Client: The target is bacterial adenylate kinase: MGEAVIFLGPPGAGKGTQAKRLAAERGYRQLSTGDILRSHIARGTELGQKVRPILDRGDLVPDELILELVKEEIAAMPTPRIIFDGFPRTYAQAEALDRLLEELGVELRGVLLVDVPREELIQRLLGRAQAEGRSDDNEETIRKRLAVYAEKTQPLVDYYARTGSLKAIDGLGSMDEVYSRIQSALNHDLH
The starting minibinder is: EEEEKKLLEQIFEDPEDFDEAVDKFKSGEYTDAEMFLKFYDIFEGDQELAAKYFKIFKKYFKEQ

Predicted structure:
């Protein structure tokens, strides 16, 4: 059967780096909804033709269309091993994805919440910004971004905690240390 | 506003990517949908944020 993994975490948590490593070392395909949307539009598929005018107007793509795109991508894989990127982002999308994965016989192996204390995130994001910015203005912007992330993502975290799929990962430490925790959480030791 | 333009620049990871995106959008090499999807990637699939910042971007870099 197939399996899937989702990474959650605020900006600065390091989830993208960990996802890339997991994909390369454990044979997952990162399934980027942005890349899927671009591909369907460029190829002129039936779904791409529906989505392009929506995006041209700056409107939101309905969840139904995103799920159809995701379903087509997964159905084309003989043995799906997936890391989701850019989806789900809402409670409704998470519910719909759970139903889709069940329909397709794909196990959600874990929703990995890469957890980093807020003060550490601010320091990491300030370090990136200080190459070009002012510390006071940049810190205020960073704090606002983290607050928006927390507000928008909390319902998603609550959803996966209730379904039992959420796995909290301590995001402090070296890249290797965090990766080892991820592998343990997914039970990826030698099978 | 100059503050809004600086904010747009800051949300890109690489200032060179911002400059390239502006040039390609003004030239028409990037369509509106392609530019929207740049913001979609930046905001990791958050379409509401992508739409918000795409509208700000068009305000400053589309001549209509």
């Amino acid at each position: 059967m197939g399996e899937a993994v989702i990474f959650l975490g605020p900006p600065g948590a390091g989830k993208g780096t960990q996802a890339k490593r997991l994909a390369a070392e454990r044979g997952y395909r990162q399934l980027s909804t942005g890349d899927i949307l671009r591909s369907h539009i460029a190829r002129g598929t039936e779904l791409g033709q529906k989505v392009r005018p929506i995006l041209d107007r700056g409107d939101l793509v309905p969840d139904e269309l995103i799920l159809e795109l995701v379903k087509e991508e997964i159905a084309a894989m003989p043995t799906p091993r997936i890391i989701f990127d850019g989806f789900p982002r809402t409670y409704a999308q998470a519910e719909a994805l759970d139903r889709l994965l069940e329909e397709l016989g794909v196990e959600l192996r874990g929703v990995l919440l890469v957890d980093v204390p807020r003060e550490e995130l601010i320091q990491r994001l300030l370090g990136r910004a200080q190459a070009e910015g002012r510390s006071d203005d940049n810190e205020e912007t960073i704090r606002k971004r983290l607050a928006v992330y927390a507000e928008k993502t909390q319902p998603l975290v609550d959803y996966y905690a209730r379904t039992g799929s959420l796995k909290a990962i301590d995001g402090l430490g070296s890249m290797d240390e965090v990766y080892s925790r991820i592998q343990s959480a997914l039970n990826h030791d030698l099978h | 506003e100059e503050e809004e333009k600086k904010l747009l620049e800051q949300i890109f990871e690489d200032p060179e990517d911002f400059d390239e995106a502006v040039d390609k959008f003004k030239s028409g090499e990037y369509t509106d949908a392609e530019m929207f999807l740049k913001f979609y990637d930046i905001f990791e699939g958050d379409q509401e944020l992508a739409a918000k910042y795409f509208k700000i971007f068009k305000k400053y870099f589309k001549e209509q």

Consultant: All structures and binding effects here are computed predictions, with none measured in a laboratory.

Client: What about L7Q/Q47I? Binder Leu7 grazes target Thr141, while Gln47 packs against target Leu60 and Val61 and hydrogen-bonds to Val61's backbone.

Consultant: The calculation strongly disfavors this candidate and finds no reliable pose. Isoleucine cannot form side-chain hydrogen bonds, a possible cause, though Leu7 changes too.

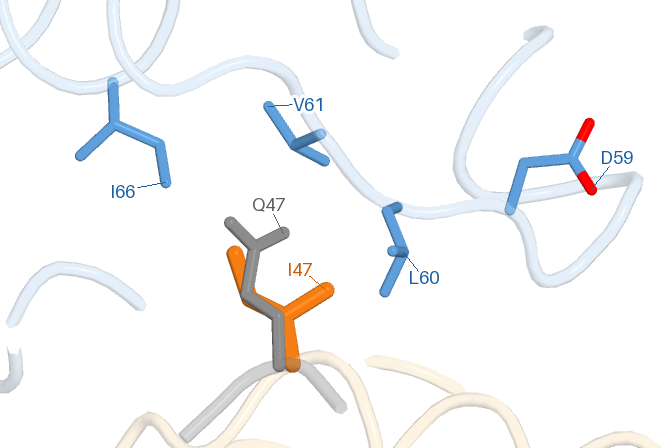
Q47I near target Leu60 and Val61, with the old side chain gray, the new one orange and target residues blue. The close-ups each come from a single predicted structure, whose polar contacts are dashed; the discussion ignores those that don't recur across predictions.

Client: And P15L/F25Y/T31S/Y40L? Binder Pro15 and Thr31 brush target Glu132 and Arg52 respectively, and Phe25 lacks steady contact. Tyr40 hydrogen-bonds to target Thr33 and packs against Thr33, Gly34 and Leu37.

Consultant: It is disfavored. Ser31 hydrogen-bonds to target Arg52, but Leu15 loses contact and Leu40 only skims target Gly34 and Leu37. Either loss could contribute.

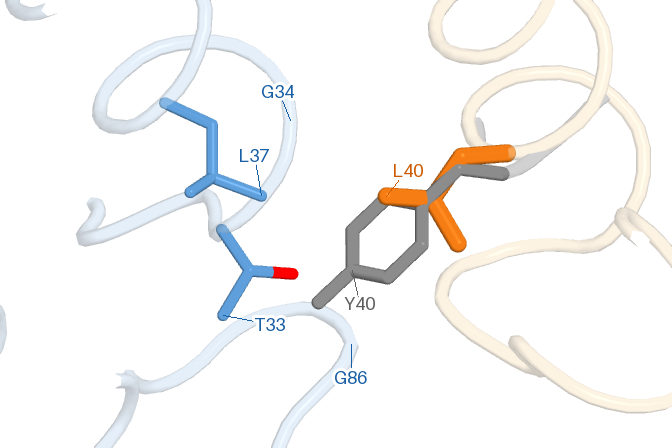
Y40L beside target Thr33, Gly34 and Leu37.

Client: What does K38R/F54M do? Binder Lys38 grazes target Arg38, and Phe54 rests on target Gly58.

Consultant: The calculation sees little difference. The binder's new arginine remains marginal and Met54 has no steady contact, suggesting that the ring's packing is dispensable.

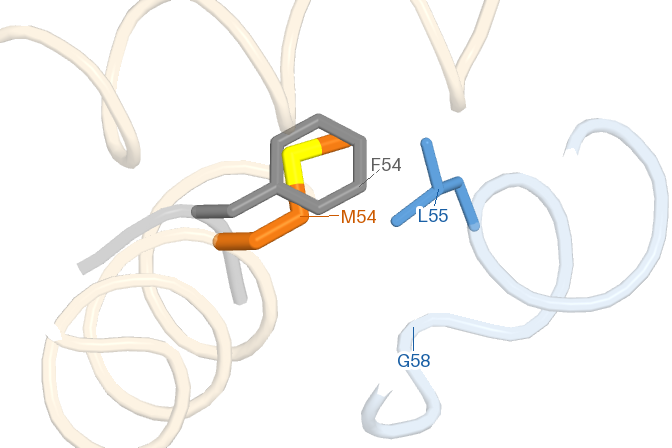
F54M near target Leu55 and Gly58.

Client: How about P15L/A33S/L37I/Y40L? Besides the Pro15 and Tyr40 contacts, binder Ala33 packs against target Leu55 and bonds through its backbone to Asp56. Binder Leu37 meets target Leu37, Arg38 and Leu55.

Consultant: This combination is disfavored. Ser33 adds hydrogen bonds to target Arg52 and Asp56, and Ile37 also reaches target Gly34, but Leu15 and Leu40 contribute little contact. Both disfavored candidates containing P15L also contain Y40L, so these share suspicion.

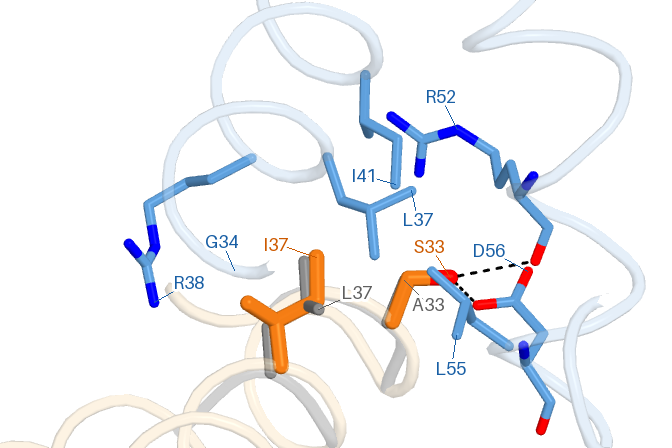
L37I and A33S among target Leu37, Arg38, Arg52, Leu55 and Asp56.

Client: Consider A33V/Y40F/D46N/Q47M. Binder Ala33, Tyr40 and Gln47 meet target Leu55, Thr33 and Val61 respectively, and Asp46 forms a salt bridge with target Lys152.

Consultant: It is heavily disfavored, with no dependable pose. Removing a hydroxyl, a charge and an amide together may cost too much polar anchoring.

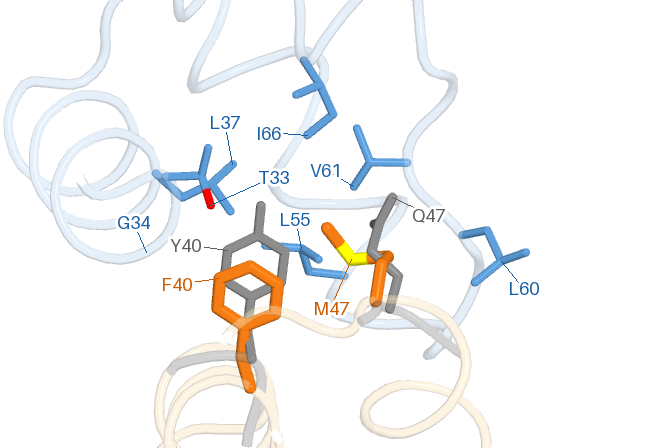
Y40F and Q47M near target Thr33, Leu37, Leu60 and Val61.

Client: And L7H/Q10L/D41E/A51S? Binder Leu7 brushes target Thr141, Gln10 target Asn138, and Ala51 target Gly58 and Leu60. Binder Asp41 pairs with target Arg38, near the like-charged Asp35.

Consultant: The prediction is essentially unchanged. His7 and Leu10 pack against target Thr141, Ser51 hydrogen-bonds to target Gly58's backbone, and Glu41 keeps both charge interactions. Binder Ala33 loses its packing on target Leu55, perhaps offsetting the gains.

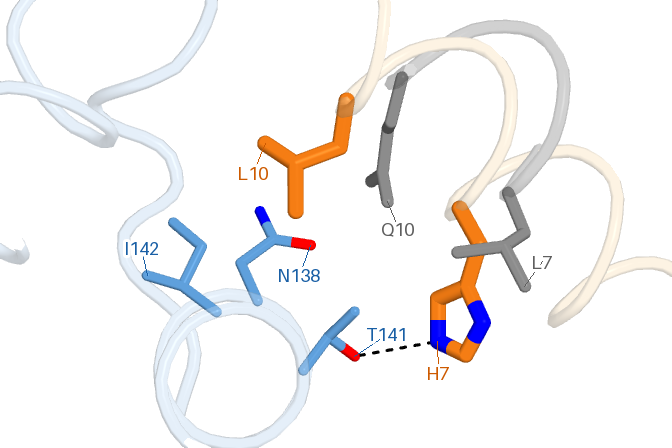
Q10L and L7H beside target Asn138 and Thr141.

Client: What about Q10D/F36Y/D41R/G45Q? Binder Gln10 grazes target Asn138, Phe36 packs against target Leu55 and Gly58, Asp41 pairs with target Arg38, and Gly45 skims target Gly86 and Arg89.

Consultant: The calculation disfavors it. Asp10, Tyr36 and Gln45 gain hydrogen bonds, to target Arg134, Asp59, and Ser32 and Gly34 respectively. But Arg41 loses the salt bridge and sets a positive charge near target Arg38, plausibly outweighing them.

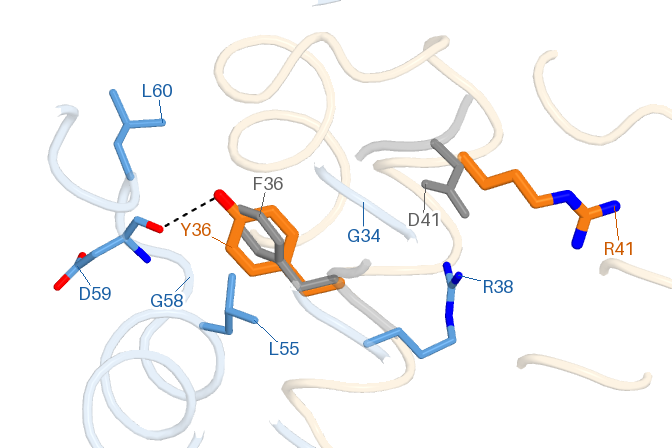
F36Y and D41R near target Arg38, Leu55, Gly58 and Asp59.

Client: How does F36N/F43Y fare? Binder Phe36 lies against target Leu55 and Gly58, while Phe43 brushes target Arg89.

Consultant: It is neither favored nor disfavored. Asn36 trades packing for a hydrogen bond to target Leu55's backbone, and Tyr43 stays peripheral. Binder Tyr40 shifts from target Thr33 toward Leu55, and Asp46 gains a salt bridge with target Arg89, so rearrangement may compensate.

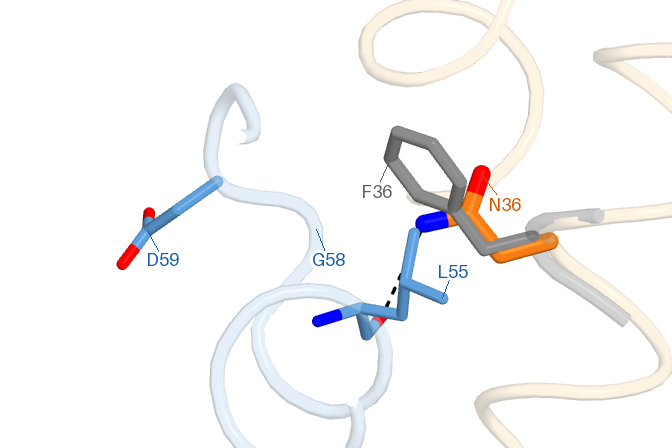
F36N beside target Leu55 and Gly58.

Client: And Q47W/K55Y? Binder Gln47 holds target Leu60 and Val61, whereas Lys55 has no steady partner.

Consultant: This is strongly disfavored, and its placement is uncertain. Tryptophan may fit poorly where a slender amide reaches the target backbone, though K55Y could contribute.

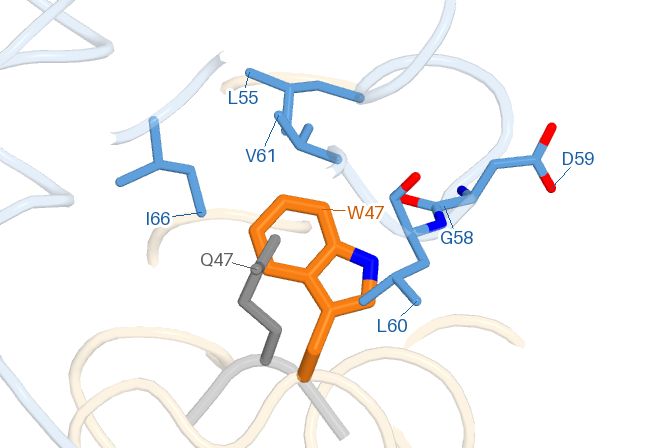
Q47W near target Leu60, Val61 and Ile66.

Client: What of F36V/D46E/L49Y/K58A? Binder Phe36 covers target Leu55 and Gly58, Asp46 and Leu49 meet target Lys152, and Lys58 grazes target Asp56.

Consultant: The calculation disfavors it by a wide margin. Val36 retains only target Leu55, and Ala58 loses contact. Glu46 packs against target Arg89 and Lys152 without a salt bridge, while Tyr49 moves to target Val148. Binder Tyr40 also loses its hydrogen bond. A weaker hold on Lys152 is one plausible cause.

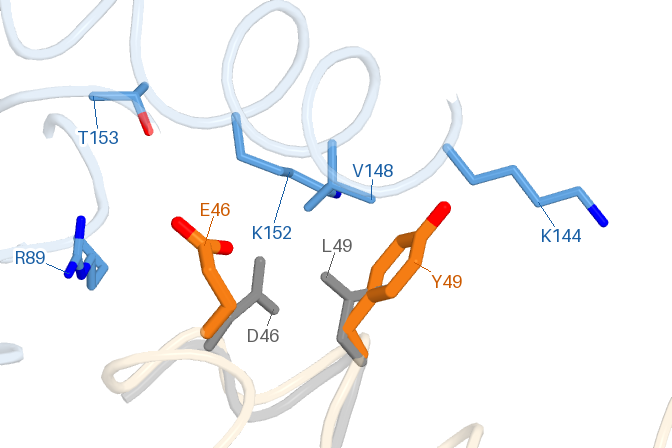
D46E and L49Y near target Arg89, Val148 and Lys152.

Client: Take P15E/T31S/A33L/Q47E. Binder Pro15 and Thr31 lightly touch target Glu132 and Arg52, Ala33 sits against target Leu55, and Gln47 bonds to target Val61.

Consultant: It is sharply disfavored, and no trustworthy pose emerges. Leu33 may crowd the helix contact, Glu15 may repel target Glu132, and Glu47 lacks glutamine's hydrogen-bond donor. Their effects cannot be separated.

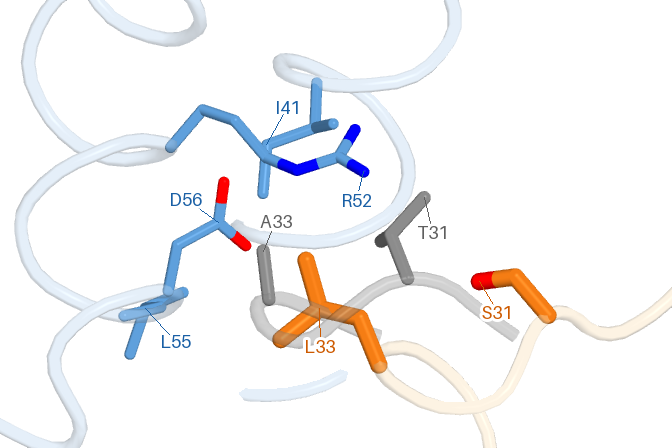
A33L and T31S near target Arg52, Leu55 and Asp56.

Client: And P15Y/D41G/A51G/F54H? Binder Pro15 brushes target Glu132, Asp41 pairs with target Arg38, and Ala51 and Phe54 border target Gly58.

Consultant: The calculation strongly disfavors this one, leaving the pose unresolved. Glycines may destabilize the binder's helices, and Gly41 cannot form a salt bridge.

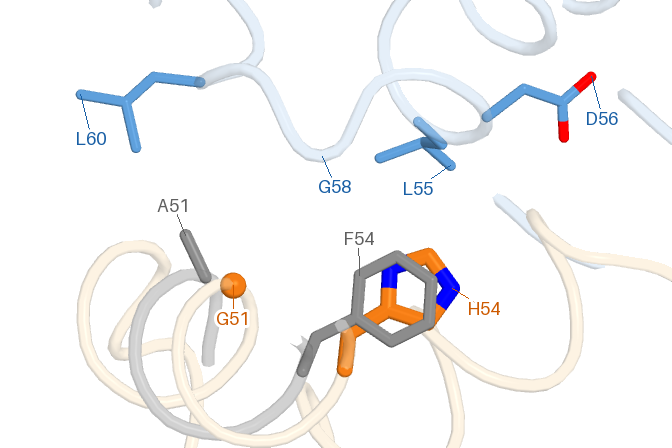
F54H and A51G near target Gly58 and Leu60.

Client: What about L37I/Y40L alone? Binder Leu37 packs against target Leu37, Arg38 and Leu55, and Tyr40 against target Thr33, Gly34 and Leu37.

Consultant: It comes out about level with the running best, still the starting design. Ile37 adds target Gly34, and Leu40 packs against target Thr33 without hydrogen bonding. Since this pair is tolerated, the earlier loss with P15L/A33S added points to those mutations. P15L, present in another disfavored candidate, is the likelier suspect.

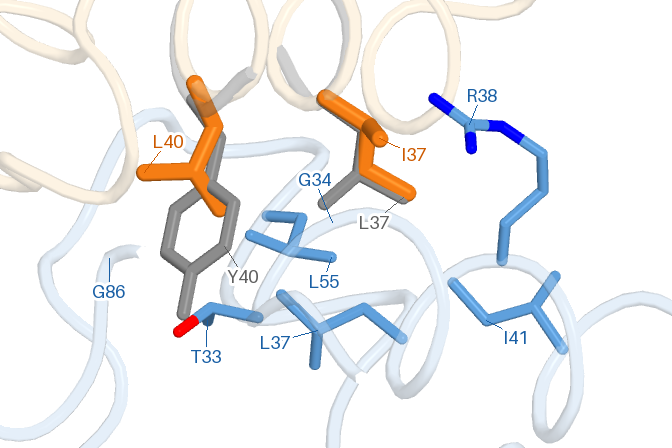
L37I and Y40L among target Thr33, Gly34, Leu37, Arg38 and Leu55.

Client: How about L7E/K55H? Binder Leu7 skims target Thr141, and Lys55 has no lasting contact.

Consultant: The calculation favors it, and it becomes the running best. His55 packs against target Gly58 and hydrogen-bonds to its backbone, while Glu7 has no steady partner. Binder Asp41 also ceases to sit close to target Asp35. The histidine contact probably helps, though neither mutation is tested alone.

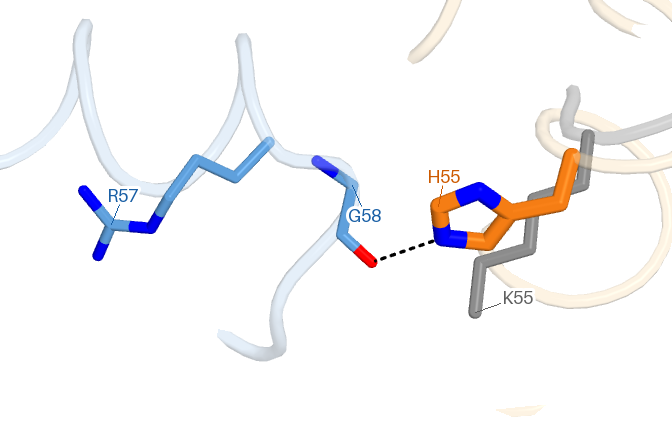
K55H beside target Arg57 and Gly58.

Client: And E1G/Q10N/A51S/F61Y on that design? Binder Gln10 now packs against target Asp137 and Thr141, hydrogen-bonding to the latter. Ala51 brushes target Gly58 and Leu60, while Glu1 and Phe61 lack steady contacts.

Consultant: This is favored, and all four mutations carry forward. Asn10 makes a backbone hydrogen bond with target Arg134, and Ser51 bonds to target Gly58's backbone. Binder Glu13 gains packing on target Arg128, and His55 bonds to target Arg57's backbone. Gly1 and Tyr61 make no steady contact. The new contacts may act together, since A51S also appears in a neutral candidate.

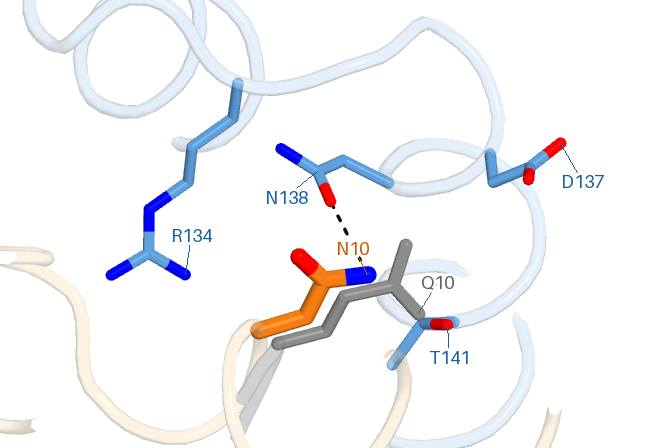
Q10N near target Arg134, Asp137 and Thr141.

Client: Which design is best overall?

Consultant: The one carrying E1G/L7E/Q10N/A51S/K55H/F61Y, which the calculation strongly favors over the start and places confidently: GEEEKKELENIFEDPEDFDEAVDKFKSGEYTDAEMFLKFYDIFEGDQELASKYFHIFKKYYKEQ

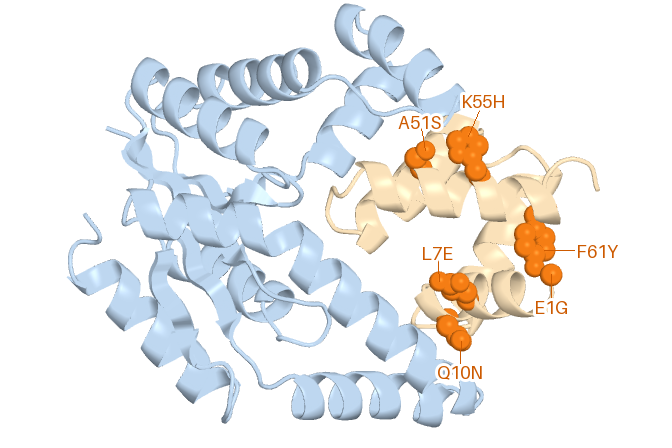
The final complex, with the target pale blue, the binder pale orange and side chains differing from the start as orange spheres.

Client: What does this target want from a binder?

Consultant: The predictions favor a small residue at binder position 33 and hydrophobic packing from 37 and 40, against target Leu55, Leu37 and Thr33. Phe36 adds packing, although asparagine can be tolerated. They favor acidic side chains at binder 41, 44, 46 and 48, facing target Arg38, Lys15 and Lys152.

Binder Gln47 looks worth keeping for target Val61's backbone: every candidate replacing it loses a reliable pose, though always alongside other mutations. The favored design adds binder Ser51 and His55, hydrogen-bonding to the backbone at target Gly58 and Arg57. Its stretch from Glu9 to Pro15 engages target Arg134 and Arg128, largely through backbone bonds and Glu13's salt bridge.

Subject to the same caveat about combined mutations, the predictions argue against replacing binder Pro15, adding bulk at 33, removing the acid at 41, or putting glycines within the binding helices. Extra hydrogen bonds alone do not guarantee better predicted binding.